Design review of a minibinder against a Megasphaera hexanoica regulator

A loop proline, with two leucines just before it and a threonine-bearing helix just after, marked this site on the winged helix-turn-helix transcriptional regulator of Megasphaera hexanoica.

Target sequence: MPHHTTEMRQLILAFNRIDNVYYQFARNSSIGENKLILLYALNDGQGHSQKEISENWLLPRTTVNSIIKDLERDELITQAAIPGKRREKKIWLTDKGIAYANEALKVMYQCESGALDAVLQVYPSFVNSMKCFSRELEQRLKDMP

The starting minibinder, 72 residues long: GYKFDFFERPFYKLLYYEAGKGMKLTDEQIFNLIAFLYYDSRESDENIIKFFKENQGMSEEETREILKKVKQ

Every structure and outcome here was computed, and none had experimental support. A script chose the mutations and applied them to the template, meaning the best design up to that point. Mutations were carried forward only when a design became the new template.

The first design put glutamate in place of Tyr16 and aspartate in place of Tyr17, in the binder's first helix. Tyr16 had rested on target Pro60 and Thr63, hydrogen bonding to the latter, while Tyr17 had lain against target Leu58 and Leu59. Predicted affinity was severely compromised. No reliable pose emerged, plausibly because two acids suited this largely nonpolar patch poorly.

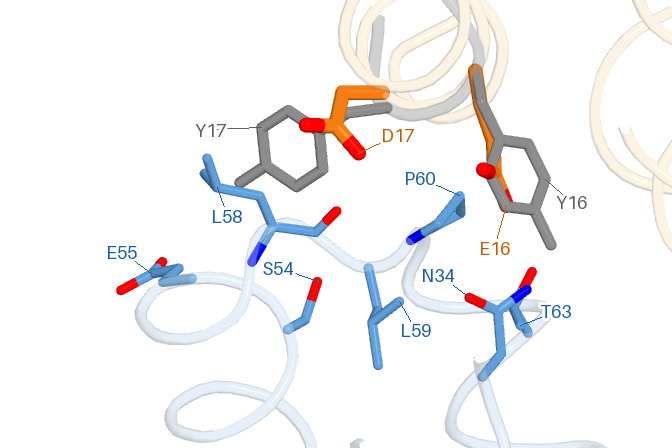
Glu16 and Asp17 (orange) are overlaid on the template's pose with the old tyrosines (gray), near target Leu58, Leu59, Pro60 and Thr63 (blue). Each close-up shows one of several predicted models, with close polar atoms joined by dashes; some don't hold up in repeat predictions, and the text doesn't count them.

Next came asparagine in place of Asp40, in the second helix, and aspartate in place of Glu54, in the third. Asp40 had touched and hydrogen bonded to target Tyr23, and Glu54 had done likewise with target Thr62. This variant was predicted to bind less tightly than the template. Its placement was uncertain, so the cost could not be traced to either the lost charge or the shorter reach.

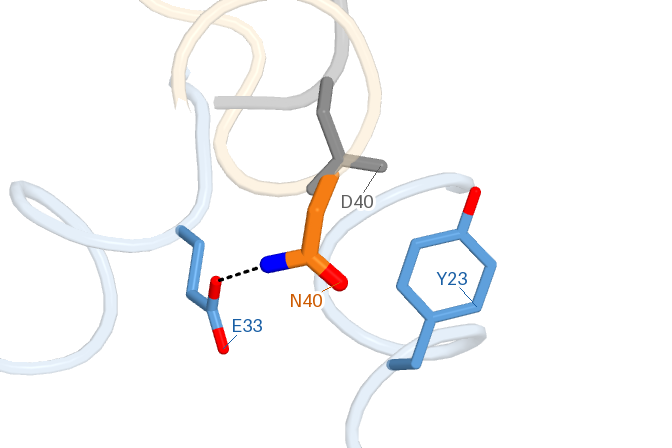
Asparagine in place of Asp40 is shown with target Tyr23 and Glu33.

The third helix then received isoleucine in place of Asn47 and threonine in place of Lys50. Asn47 had grazed target Ser66 and Asp70; Lys50 had met target Thr62, hydrogen bonded to Ser66 and sat near Lys69. Relative to the template, modelled binding improved greatly, and this design became the template. Ile47 settled on target Ser66, which Thr50 only brushed, while binder Phe51 lost its packing and Glu54 its hydrogen bond with target Thr62. Added nonpolar contact or relief of repulsion between the lysines could have explained the gain.

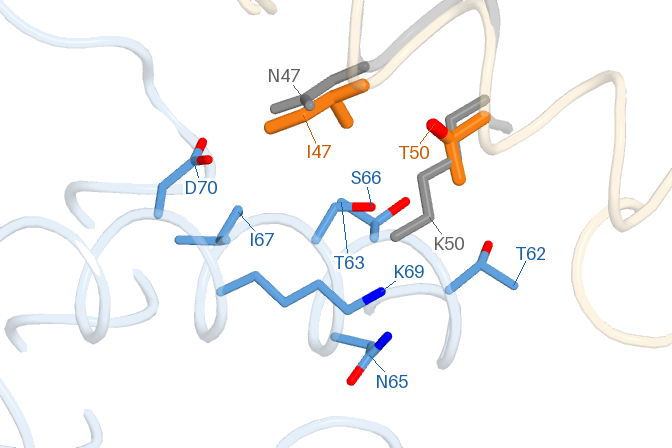
Isoleucine in place of Asn47 and threonine in place of Lys50 appear beside target Thr62, Ser66, Lys69 and Asp70.

Proline in place of Glu43 was paired with tyrosine in place of Phe51. Glu43, in the loop after the second helix, had hydrogen bonded to target Asn34, and Phe51 had leaned on target Pro60. The prediction was a major setback, with no dependable pose. Proline might have distorted the loop, or the added hydroxyl might have fitted badly beside the target's proline.

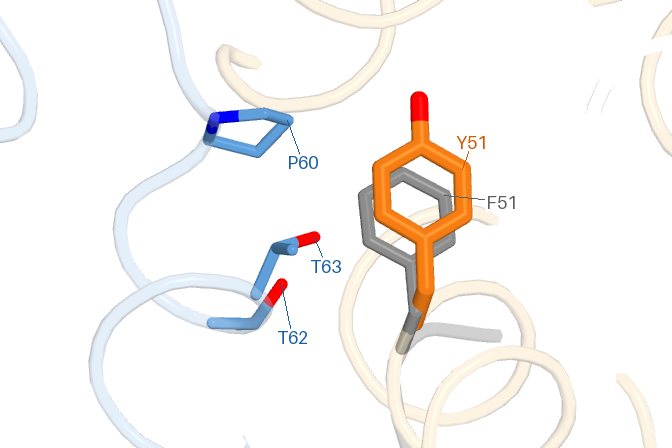
Tyrosine in place of Phe51 is shown with target Pro60, Thr62 and Thr63.

Another design had tyrosine in place of Lys13 and glutamine in place of Tyr16. Lys13 had formed a salt bridge from the first helix to target Glu33, and Tyr16 had covered target Pro60 and Thr63. The pair greatly weakened the computed interaction. The binder could not be placed with confidence, perhaps for want of the charge pair, the ring at position 16, or both.

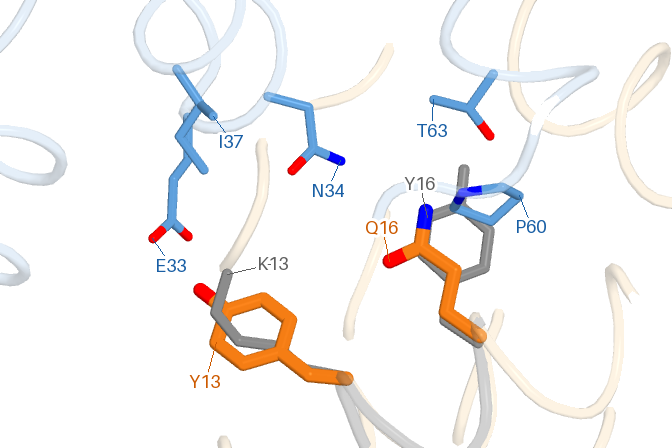
Tyrosine in place of Lys13 and glutamine in place of Tyr16 are laid onto the template's pose near target Glu33, Pro60 and Thr63.

Glutamate in place of Asp40 was tried alone. The aspartate had lain against target Tyr23 and hydrogen bonded to it, close to the like charge of target Glu33. Incorporating it left expected affinity about the same, and the template stood. Glu40 kept the hydrogen bond without the packing, suggesting some tolerance for a longer acid.

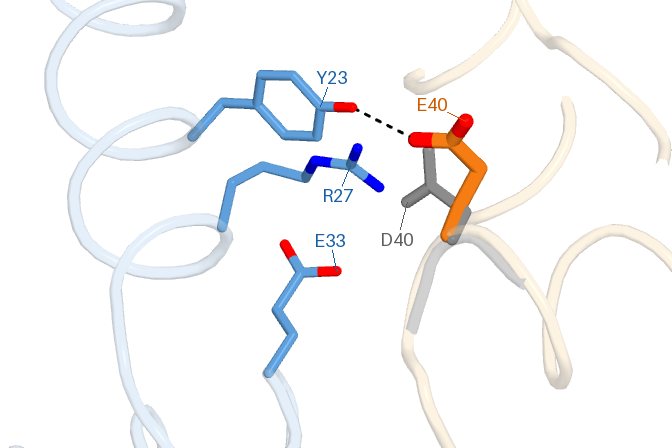
Glutamate in place of Asp40 appears with target Tyr23 and Glu33.

Glycine in place of Arg42 came with glutamate in place of Asn55. From the binder's loop, Arg42 had hydrogen bonded to the backbone of target Ala26, Ser29 and Ile31 and rested on Arg27; Asn55, in the third helix, had hydrogen bonded to target Thr62. Predicted affinity was compromised. Gly42 merely skimmed target Gly32, whereas Glu55 kept the bond to target Thr62 and added packing. Losing the arginine seemed the likelier cause, although contacts also shifted elsewhere.

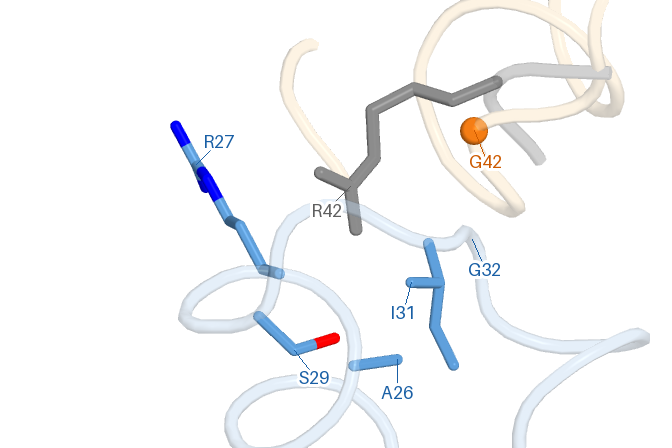
Glycine in place of Arg42 is shown with target Ala26, Arg27, Ser29, Ile31 and Gly32.

Valine in place of Tyr17 was combined with asparagine in place of Ile47. The tyrosine had contacted target Leu58 and Leu59, and the isoleucine target Ser66. This design was modelled as binding far less tightly than the template. Val17 scarcely reached target Leu58 and Pro60, while Asn47 still met target Ser66 and hydrogen bonded to Asp70. Valine was probably too short to replace the ring, though the reversion at 47 might have contributed.

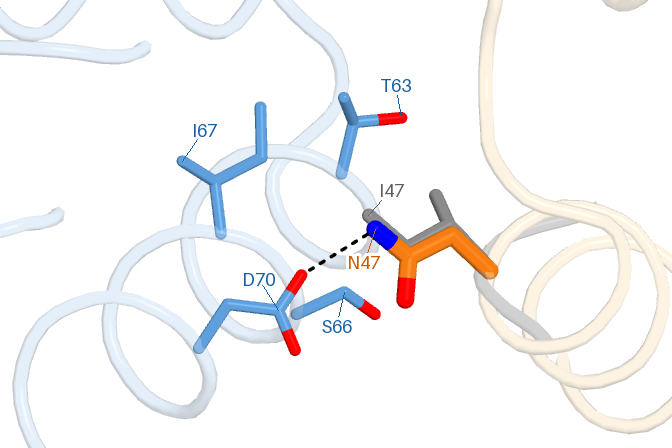
Asparagine in place of Ile47 appears among target Thr63, Ser66, Ile67 and Asp70.

The following design carried arginine in place of Ser41 and tyrosine in place of Arg42. Ser41, ending the second helix, had shared a backbone-to-backbone hydrogen bond with target Glu33, and Arg42 had engaged the target backbone nearby. Predicted binding deteriorated sharply, and no trustworthy arrangement was found. Extra bulk at 41 could have crowded the close approach, and tyrosine was unlikely to reproduce arginine's spread of hydrogen bond donors.

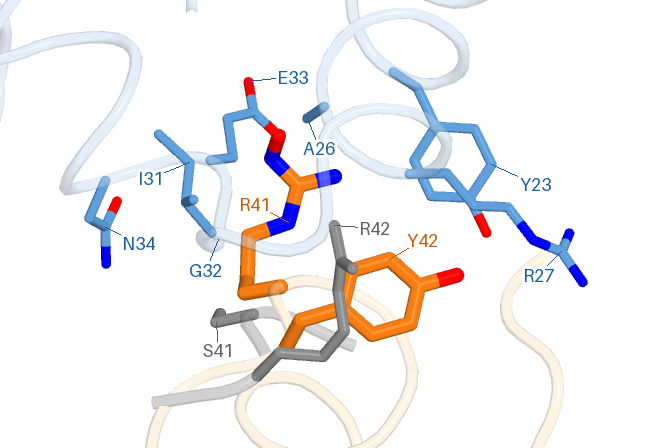
Arginine in place of Ser41 and tyrosine in place of Arg42 are shown near target Ala26, Arg27, Ile31 and Glu33.

Lysine was then put in place of both Arg9 and Arg42. Arg9, in the first helix, had lain on target Tyr23 and paired with Glu33; Arg42 had bonded to the backbone of target Ala26, Ser29 and Ile31. The computed result was a setback. Lys9 preserved the old contacts, but Lys42 touched and hydrogen bonded to target Arg27 alone. This suggested that position 42 needed the branched guanidinium group as well as a positive charge, though neither mutation was isolated.

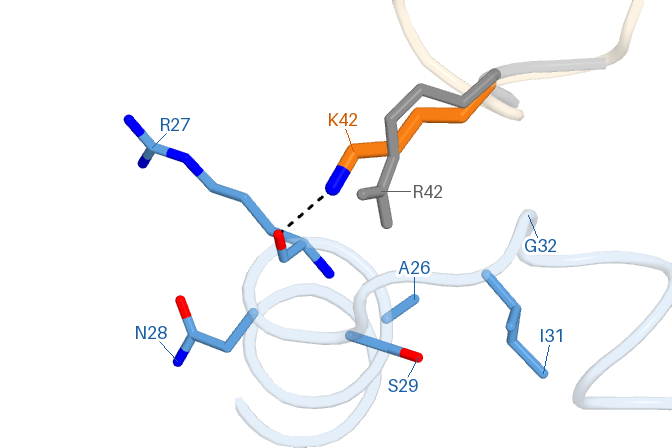
Lysine in place of Arg42 appears with target Ala26, Arg27, Ser29 and Ile31.

A single mutation set asparagine in place of Gly20, a first-helix residue that had just reached target Pro60. It greatly weakened the predicted interaction. The pose became uncertain, possibly because the helix passed too near the target loop to accommodate that side chain.

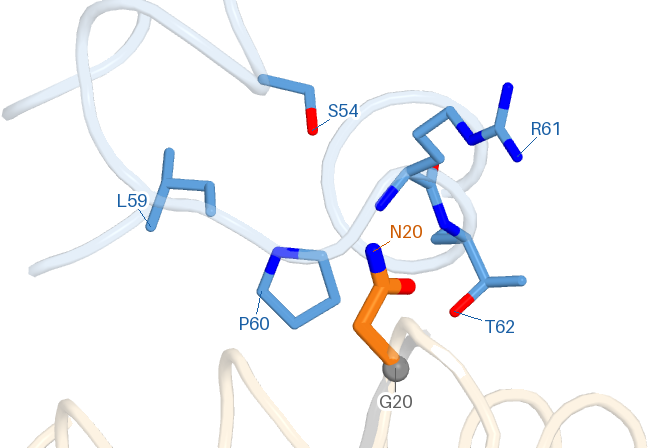
Asparagine in place of Gly20 is laid onto the template's pose near target Leu59, Pro60 and Arg61.

Tyrosine in place of Phe11 changed a first-helix position that had made no lasting contact with the target. Incorporating it did not appreciably alter predicted affinity, and it was not kept. Tyr11 also stayed clear of the target, which probably explained the indifference.

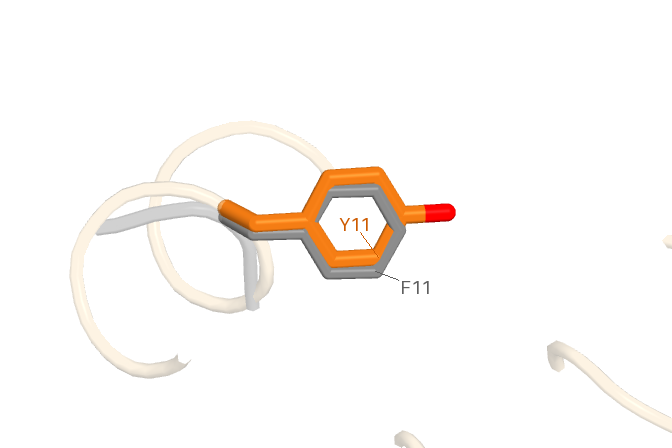
Tyrosine in place of Phe11 is shown with no target residue near enough to draw.

Glutamine in place of Phe6 arrived with isoleucine in place of Pro10, both in the first helix. Phe6 had sat against target Asn16, Asp19 and Asn20, while Pro10 had no steady partner. Predicted affinity improved, and both mutations entered the template. Gln6 lay against target Asn16 and hydrogen bonded to its backbone and to Asp19. Ile10 stayed off the interface, and binder Arg9 lost its bridge to target Glu33. An amide might have suited this polar patch better, or removing proline might have steadied the helix.

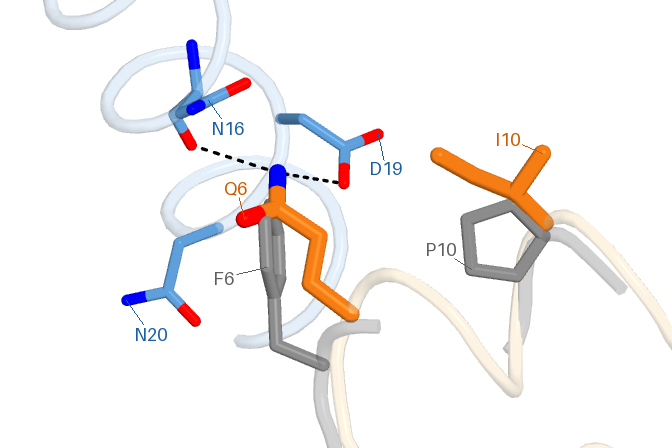
Glutamine in place of Phe6 and isoleucine in place of Pro10 appear with target Asn16, Asp19 and Asn20.

Asparagine in place of Tyr17 and alanine in place of Phe51 followed. The former ring had met target Leu58 and Leu59, the latter target Pro60. This variant was expected to bind far less tightly than the template. It had no convincing pose, consistent with small side chains leaving the target's nonpolar loop uncovered.

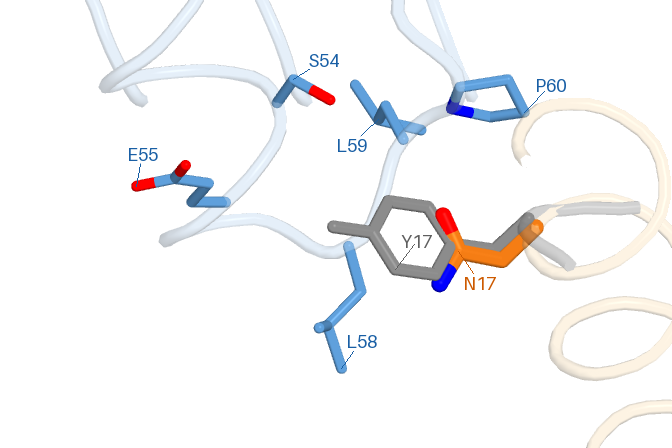
Asparagine in place of Tyr17 is shown beside target Leu58, Leu59 and Pro60.

Phenylalanine in place of Arg9 was joined by glutamine in place of Arg42. In this template Arg9 had bridged to target Asp19 and rested on Tyr23, and Arg42 had retained its bonds to the target backbone. Modelled binding deteriorated badly. Phe9 touched target Tyr23 and Glu33 without a salt bridge, and Gln42 bonded only to the backbone of target Ser29. Binder Tyr39 and Asp40 also lost their backbone hydrogen bonds to target Arg27, so a thinner polar network was the likely cause.

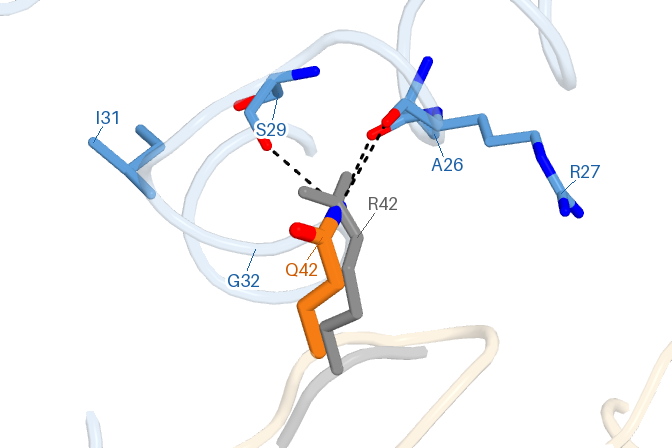
Glutamine in place of Arg42 appears with target Ala26, Arg27, Ser29 and Ile31.

Aspartate in place of Asn55 altered a hydrogen bond partner of target Thr62. The prediction was an improvement, and the design became the template. Asp55 bonded to the same threonine, so the contacts alone did not explain the gain; a carboxylate might simply have been the stronger acceptor.

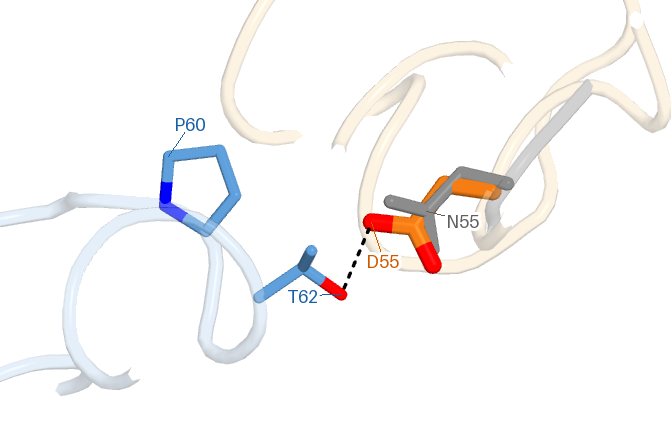
Aspartate in place of Asn55 is shown with target Pro60 and Thr62.

Valine in place of Tyr16 was tested with serine in place of Ile47. Tyr16 had engaged target Pro60 and Thr63, and Ile47 target Ser66. Together they greatly weakened the modelled interaction and left the binder's position unresolved. Both smaller side chains presumably gave up packing, and valine could not supply tyrosine's hydrogen bond.

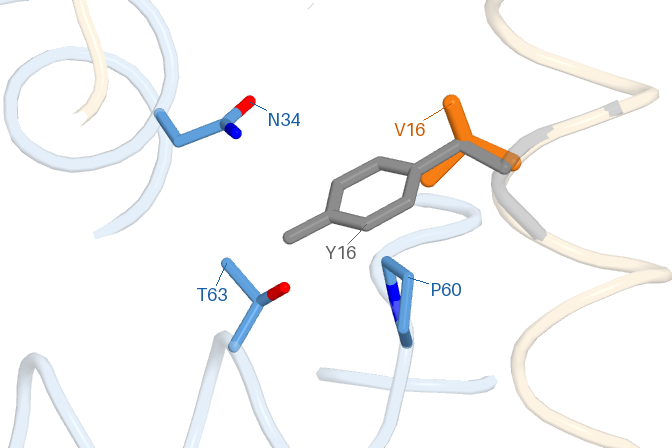
Valine in place of Tyr16 appears near target Asn34, Pro60 and Thr63.

Leucine in place of Glu43 accompanied histidine in place of Thr50. Glu43 had hydrogen bonded to target Asn34, and Thr50 had lightly brushed target Thr62 and Ser66. Incorporating the pair sharply reduced predicted affinity. Leu43 touched target Asn34 without the hydrogen bond, and His50 pressed on target Thr62. The lost polar contact or the added bulk could have been responsible.

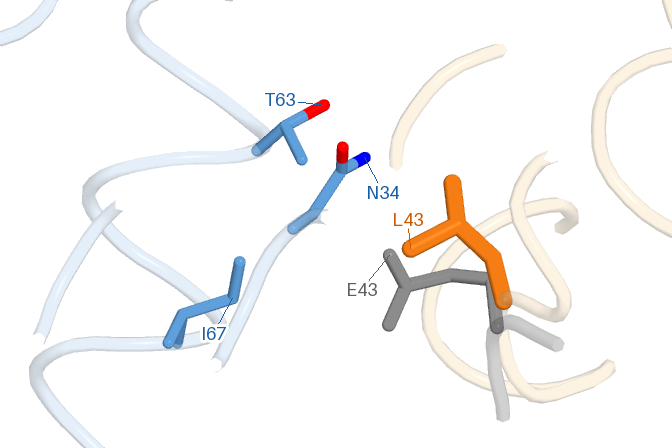
Leucine in place of Glu43 is shown with target Asn34, Thr63 and Ile67.

The best design overall carried Gln6, Ile10, Ile47, Thr50 and Asp55. Its interface was modelled with confidence, and its predicted binding was far better than that of the starting design.

Its sequence: GYKFDQFERIFYKLLYYEAGKGMKLTDEQIFNLIAFLYYDSRESDEIIITFFKEDQGMSEEETREILKKVKQ

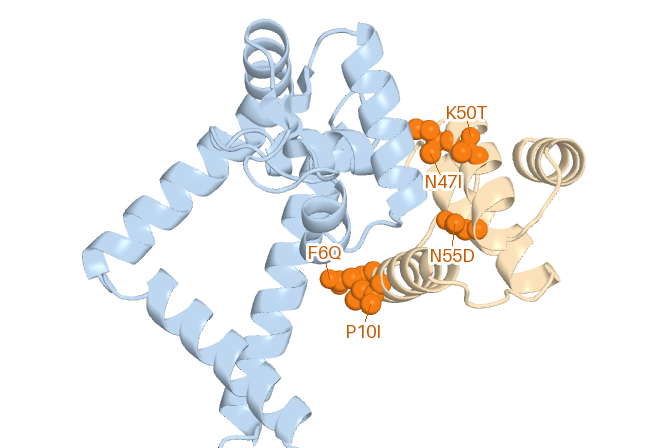
The whole final complex shows the target in pale blue and the binder in pale orange, with side chains changed from the start as orange spheres.

The predictions favored aromatic side chains at binder positions 16, 17 and 51 around target Leu58, Leu59 and Pro60, with glycine at binder position 20. They also favored binder Arg42 against the backbone of target Ala26, Ser29 and Ile31, since every design that replaced it fared worse. In support, binder Arg9 paired with target Asp19, binder Lys13 and the Ser41 backbone met target Glu33, and acids at binder positions 40 and 43 hydrogen bonded to target Tyr23 and Asn34 respectively. Most of these preferences were inferred from paired mutations.

Predicted gains came from glutamine at binder position 6 with isoleucine at 10, isoleucine at 47 with threonine at 50, and aspartate at 55, the only gain tied to a single mutation. The predictions argued against replacing the rings around the target's proline loop with small or polar residues, enlarging binder Gly20, treating lysine as a substitute for binder Arg42, or giving up the polar side chain at binder position 43.